# Shaping a minibinder for a phage tail assembly chaperone

A lone phenylalanine is the only aromatic residue in the site considered here, a mostly helical surface of aliphatic and polar side chains. The target is a phage tail assembly chaperone protein (E, or 41 or 14) from Succinivibrionaceae, possibly a single domain of it.

Target sequence: MSYLEQIKSLKFKISKVTVDGVDFYLRELSGKARIDFENEKDLQLRVLKMMHASLCDADGNLTEKPEDFNAFMESVPNKVLNALVNAFSALNITSETSLKN

Starting sequence of the 88-residue minibinder: SEEEEAAELEEEEGMEPDNVLLANLIRLYLLAQKFLAKARKSDNLEQARAIWRKVQELNAQAEATDDTLEAIALVREAKRLLRRYIAQ

Predicted complex (target, then binder):
Amino acid sequence: MSYLEQIKSLKFKISKVTVDGVDFYLRELSGKARIDFENEKDLQLRVLKMMHASLCDADGNLTEKPEDFNAFMESVPNKVLNALVNAFSALNITSETSLKN
Amino acid sequence: SEEEEAAELEEEEGMEPDNVLLANLIRLYLLAQKFLAKARKSDNLEQARAIWRKVQELNAQAEATDDTLEAIALVREAKRLLRRYIAQ
């Protein structure tokens, strides 16, 4: 296996969640992206911003910009937010790499 | 801690169920991060893995149900498991 093929096998996990027939996708954040959220001292707001930043298309391409966070939060029903936060949390809970030290 | 859980229940009194569920899901994620940090330093990864698997099951059940009150109860149980491990 070539070096380039080994790098390509390093894939971010993608989760699909469907709410009332609408499909959403969340992708794992890179370690660098997670560090960028450490400046948010409100831990609940940090989680919401991280979840928002994880939104992607079906192919795993991130689709949301940080400046759109407030508009996103104002436009999304709580039912959808609950489903998205649950799926975001599940990405960390279902990952076997979380306990592979 | 039992004190943290009691304070959360008091704060949640009177809130709409969807808002209660949202708050609990956020808190579950935060507790999961503390759990993982502690578990990675533990000499007994089998105990941590068993707890983690049960939390995964509870979270999956909460995601699958359309009953918001049931989802809240499932998430609260997952949080309780994580808190007990973190406190020891």

All complexes were modelled, and the outcomes drawn from them are predictions rather than measurements.

In the starting design, binder helix 2 laid L22, I26, Y29 and L30 along the target, with Y29 reaching that phenylalanine, F88. Binder helix 3 met the loop around target I93 and also touched target N86. Replacements always refer to the binder, and each trial was compared with the best design so far.

## Trial 1: Y29L

Y29L made predicted binding much weaker. The tyrosine, in helix 2, had rested against target V47, F88, S89 and N92, whereas the leucine variant could not be placed reliably on the target. Leucine is hydrophobic but shorter and not aromatic, suggesting that greasiness alone was insufficient here. The tyrosine stayed.

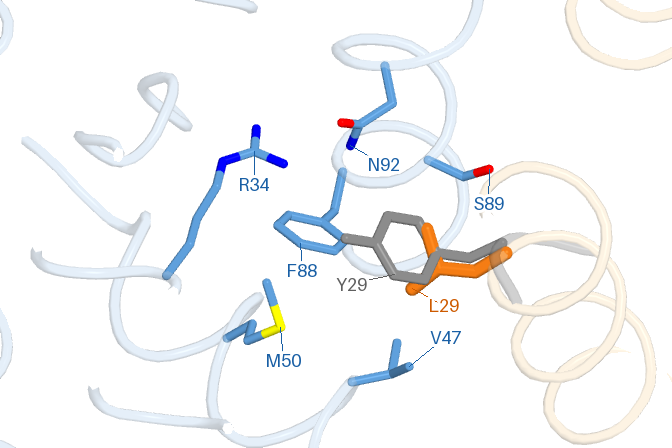
Y29L is overlaid on the earlier design's pose near target V47, F88, S89 and N92, with the old side chain gray, the new one orange and target residues blue. The close-ups each come from a single predicted structure, whose polar contacts are dashed; some don't hold up in repeat predictions, and the text doesn't count them.

## Trial 2: Q56E and E63Q

With Q56E and E63Q in helix 3, computed binding hardly moved. Binder Q56 had hydrogen-bonded to the backbone of target I93, while the glutamate only grazed target T94. Binder Q63 still leaned on target N86. Target I93 also lost its hydrogen bond with binder W52 but gained contact with binder Y29 and A32, which may have compensated. Neither replacement was kept.

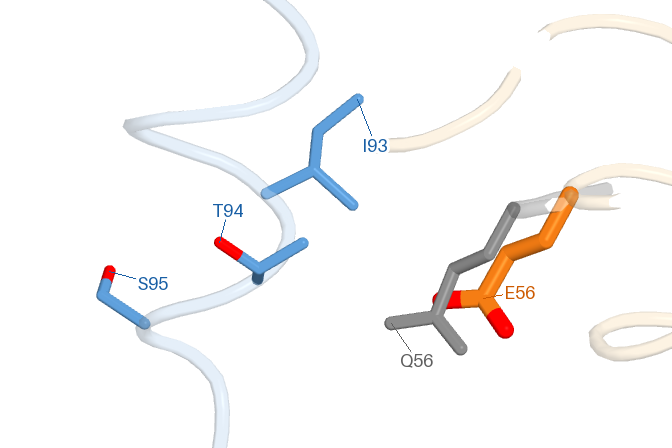
Q56E is shown beside target I93, T94 and S95.

## Trial 3: R40L

R40L, in helix 2, left predicted binding about the same. The arginine's hydrogen bond to the backbone of target S98 gave way to faint contact with target E96 and S98, and binder A32 settled against target I93. That hydrogen bond appeared dispensable, but the replacement was not adopted.

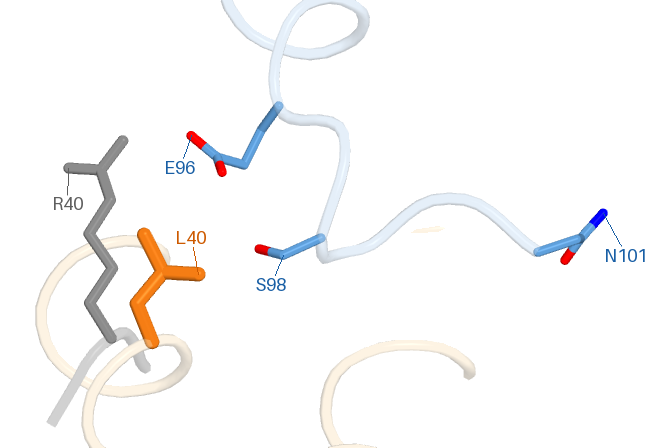
R40L is shown with target E96, S98 and N101.

## Trial 4: E63N and I86L

E63N in helix 3 and I86L in helix 4 were together predicted to weaken binding. Binder E63 had lain against target N86, while binder I86 had no consistent target partner. Shortening residue 63 may have cost that contact, but the variant's placement was uncertain and neither change can be singled out. Both were dropped.

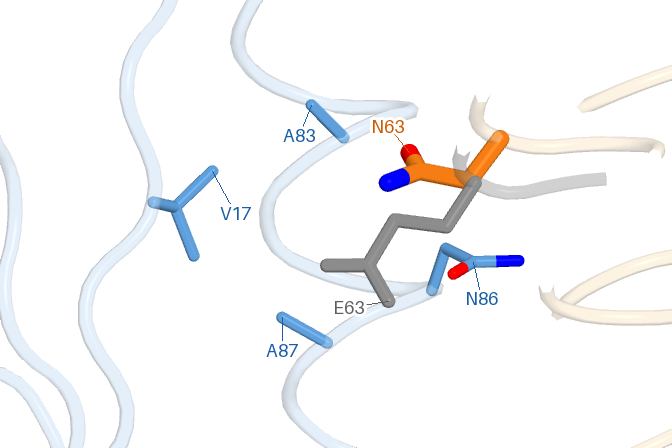
E63N is shown near target A83, N86 and A87.

## Trial 5: Y29K

Computed binding went down sharply with Y29K, which was discarded. No dependable complex emerged. Lysine would bring a flexible, charged chain where the ring had covered target V47 and F88, probably a poor match for their nonpolar surfaces.

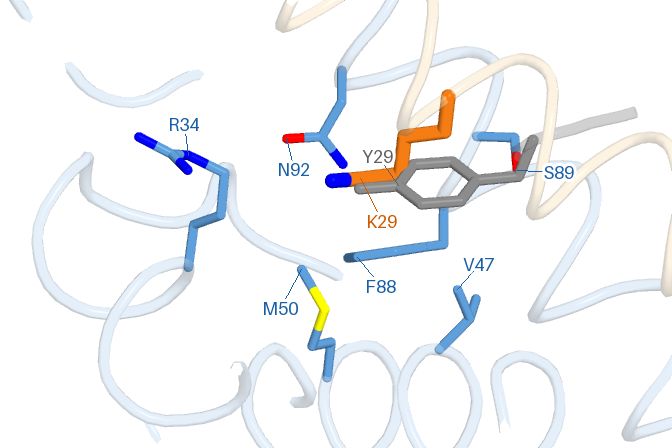
Y29K is shown among target R34, V47, M50 and F88.

## Trial 6: Y29D

Y29D was predicted to weaken binding greatly, and again the binder's placement was unresolved. Aspartate is short and costly to bury beside target V47 and F88. With hydrophobic, positive and negative substitutes all faring badly, the likeliest common cause was loss of the tyrosine's large, flat side chain. The starting design remained the best so far.

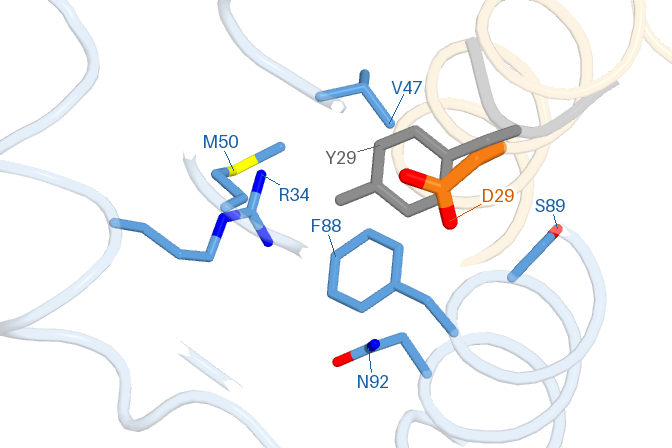
Y29D is shown with target V47, F88, S89 and N92.

## Trial 7: L30D and V55I

Predicted binding was stronger with L30D in helix 2 and V55I in helix 3. Binder L30 had touched target L43 and V47, and the aspartate retained only L43. Binder I55 met target I93 as the valine had, while binder I26 traded target L48 for L43.

A carboxylate might suit this position because target R46 is nearby, although no salt bridge was seen. The contacts did not clearly explain the gain or assign it to either change. Both were carried forward.

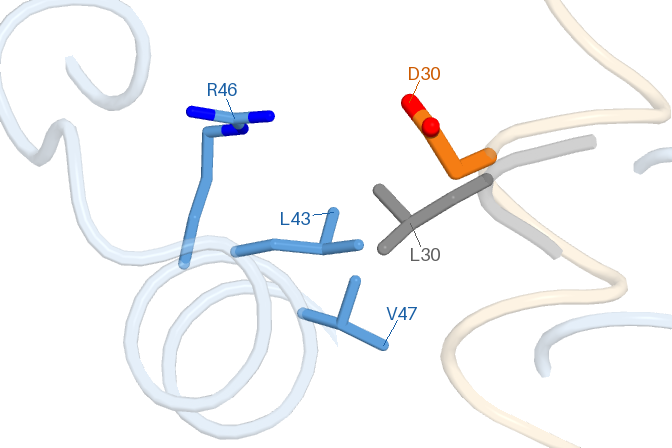
L30D is shown beside target L43, R46 and V47.

## Trial 8: D30I and A39M

Pairing D30I with A39M, both in helix 2, sent computed binding far down. Binder I30 regained target V47, and M39 pressed against target L99, which the alanine had only brushed. Meanwhile binder L36 shifted from target L99 to I93, and binder Y29 lost target N92. The methionine may have displaced its neighbour, or the aspartate may have been missed. Added hydrophobic contact was no guarantee of improvement, and the pair was set aside.

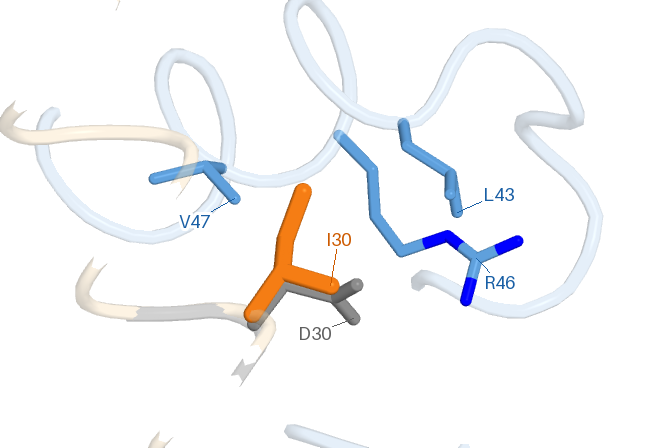
D30I is shown with target L43, R46 and V47.

## Trial 9: N19I and L22V

N19I and L22V, early in helix 2, gave much weaker predicted binding. Binder N19 had hydrogen-bonded to target N78, and binder L22 had contacted target V85 while making a backbone hydrogen bond with target N82. The variant had no trustworthy placement. Isoleucine cannot reproduce an amide's hydrogen bonding, and both new residues are β-branched, which helices tend to disfavor. Either could have been responsible, and neither was retained.

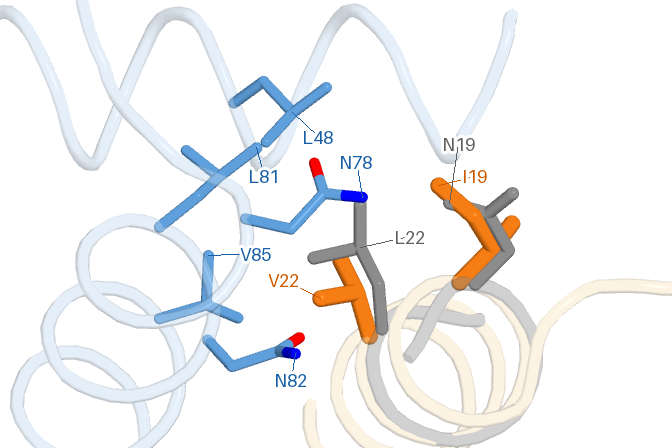
L22V and N19I are overlaid on the earlier design's pose near target N78, L81, N82 and V85.

## Trial 10: D18Y and D30I

Computed binding went down with D18Y and D30I in helix 2. Binder Y18 preserved the backbone hydrogen bond with target N82 and added contact with target N78 and K79. Binder I30 again reached target V47, while binder I55 left target I93. Both variants containing D30I had now lost ground, which casts suspicion on it without isolating it. The aspartates stayed.

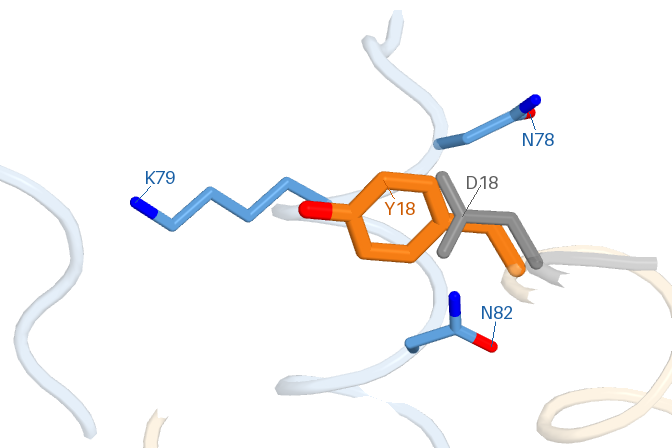
D18Y is shown near target N78, K79 and N82.

## Trial 11: L25Y

L25Y, in helix 2, was predicted to weaken binding. The leucine had spanned target N82 and N86, whereas the tyrosine engaged only N86, albeit with a hydrogen bond. Binder L21 lost target N82, and the hydrogen bonds from binder R40 and N59 to the target disappeared. The ring was plausibly too bulky to fit without disturbing its surroundings, and it was not kept.

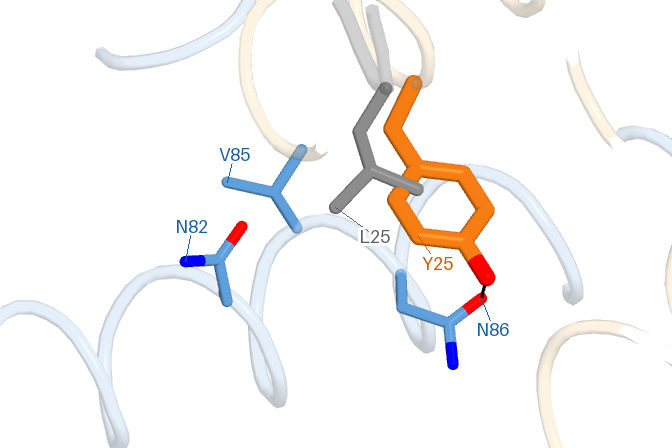
L25Y is shown against target N82, V85 and N86.

## Trial 12: I55V

Restoring valine in helix 3 with I55V made little difference to predicted binding. Residue 55 lost its regular contact with target I93, binder L25 gained target V85, and binder R40 lost its hydrogen bond to target S98. This variant differed from the start only by L30D, so the aspartate probably accounted for the gain in trial 7. The best design so far kept I55.

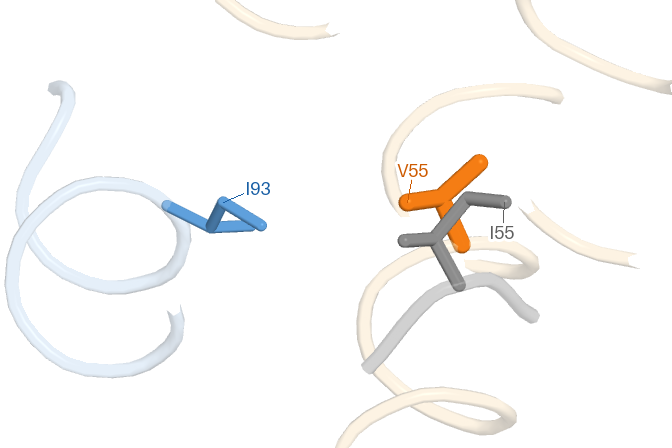
I55V is shown beside target I93.

## Trial 13: L22Y and R53L

Predicted binding was far weaker after L22Y in helix 2 and R53L in helix 3, and the complex could not be modelled with confidence. Binder L22 had sat against target V85, and binder R53 had formed a salt bridge with target E96. Crowding by the ring, loss of the charge pair, or both could explain the result. The pair was rejected.

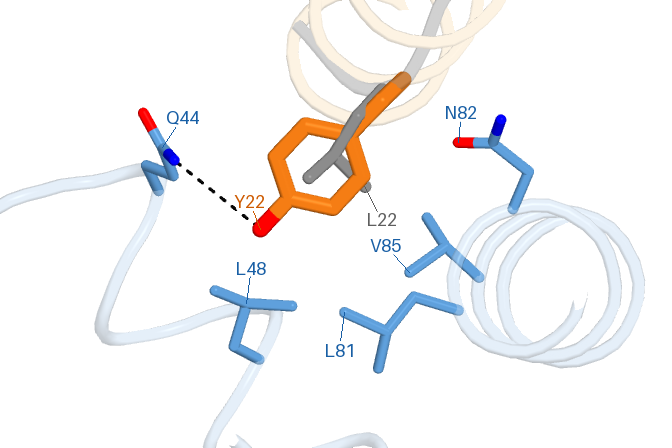
L22Y is shown among target L48, L81, N82 and V85.

## Trial 14: N59K

N59K, in helix 3, made computed binding go up substantially. The asparagine had hydrogen-bonded to target N86, yet the lysine merely skimmed target S89 and A90. New contacts appeared along helix 2, where binder L22 packed against target N82, binder I26 regained target L48, and binder A23 made a backbone hydrogen bond with target Q44.

Conversely, binder Y29 lost target N92, and binder R40 and W52 lost their hydrogen bonds to the target backbone. The binder may have reseated in favor of helix 2, since the lysine's own contacts do not explain so large a gain. N59K was carried forward.

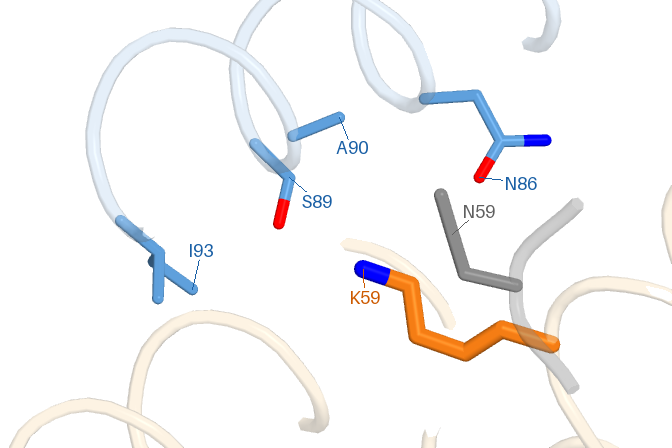
N59K is shown with target N86, S89, A90 and I93.

## Trial 15: L22A

With L22A, predicted binding was weaker. Alanine kept the backbone hydrogen bond with target N82 but gave up the leucine's packing against target L81, N82 and V85. No other contact changed, making this the cleanest evidence that the side chain at 22 mattered by filling this patch. Leucine was retained.

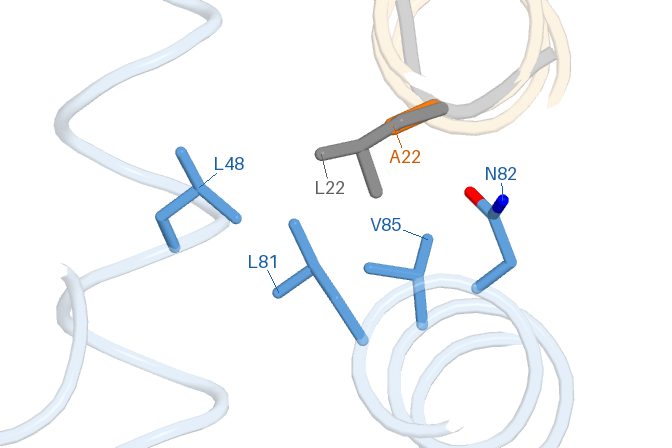
L22A is shown near target L48, L81, N82 and V85.

## Trial 16: I55V

I55V, now in a binder carrying K59, left computed binding essentially level. Neither side chain held a lasting contact with the target, so one methyl group presumably had little to influence. I55 remained.

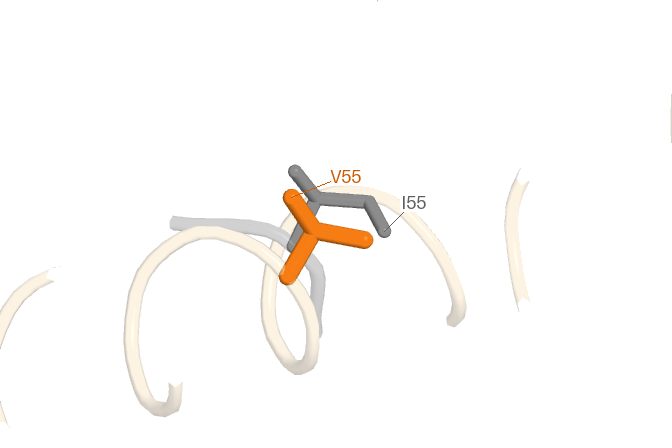
I55V is shown with no target residue close enough to be drawn.

## Trial 17: L25N

L25N was predicted to strengthen binding. Where leucine had simply rested against target N82 and N86, asparagine hydrogen-bonded to them, although binder W52 lost contact with target L99. Asparagine is close to leucine in shape and can both donate and accept hydrogen bonds, so it probably matched these target amides without tyrosine's bulk. It joined the best design so far.

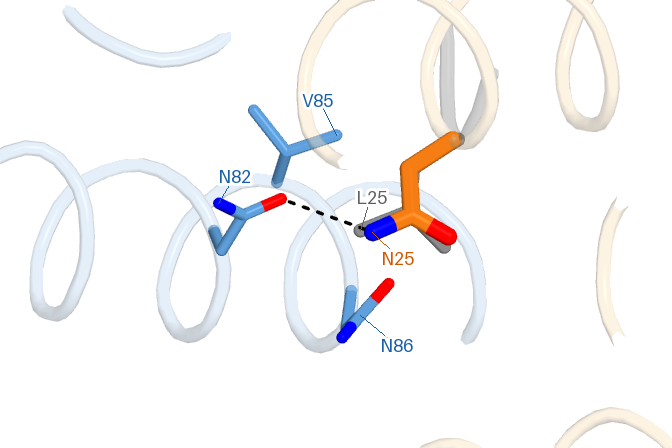
L25N is shown against target N82, V85 and N86.

## Trial 18: R27I and E63Q

R27I in helix 2 and E63Q in helix 3 brought no appreciable change in predicted binding. Either side chain at 27 only grazed target L43 and Q44, and glutamine at 63 met target N86 as glutamate had. Binder W52 picked up target S95 and L99 without evident benefit. Neither replacement was adopted.

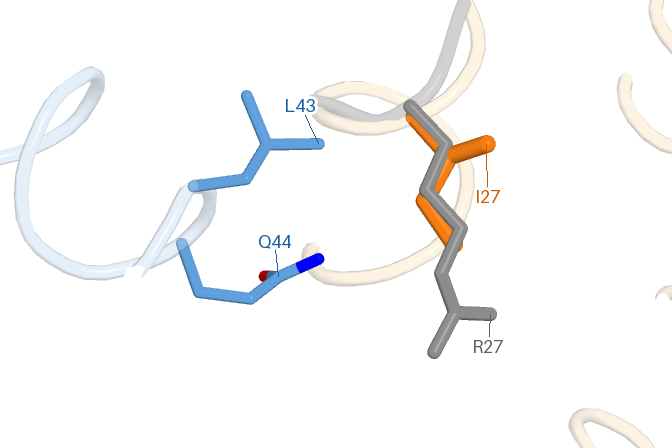
R27I is shown beside target L43 and Q44.

## The best design overall

The design from trial 17 ranked highest, combining L25N, L30D, V55I and N59K. Its predicted binding was much stronger than that of the start, and its interface was modelled with confidence.

Final sequence: SEEEEAAELEEEEGMEPDNVLLANNIRLYDLAQKFLAKARKSDNLEQARAIWRKIQELKAQAEATDDTLEAIALVREAKRLLRRYIAQ

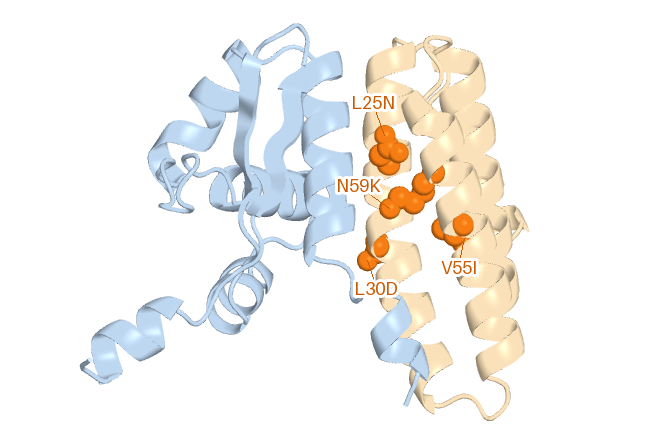
The whole final complex is shown with the target pale blue, the binder pale orange and the side chains that differ from the start as orange spheres.

## What this target wants from a binder

The predictions favor a hydrophobic ridge along binder helix 2. Tyrosine at 29 covered target V47, F88, S89 and I93, and leucine at 22 filled the patch around target L48, L81 and V85. Between them, binder I26 lay across target L43, V47, L48 and V85, though it was never varied.

Beside the ridge, the predictions favor polar side chains: asparagine at 25 to pair with target N82 and N86, probably aspartate at 30 near target L43, and lysine at 59, whose benefit may be indirect. Binder N19 hydrogen-bonded to target N78, binder W52 covered target I93, and binder L36, A39 and R49 met target L99, but none of these was tested alone. Binder positions 27, 40, 55 and 56 tolerated the replacements tried, and 63 accepted glutamine.

The predictions argue against removing the ring at 29, trimming the leucine at 22 or putting a bulky ring at 25. Less certainly, because other changes accompanied them, they also disfavor tyrosine at 22 and isoleucine at 30.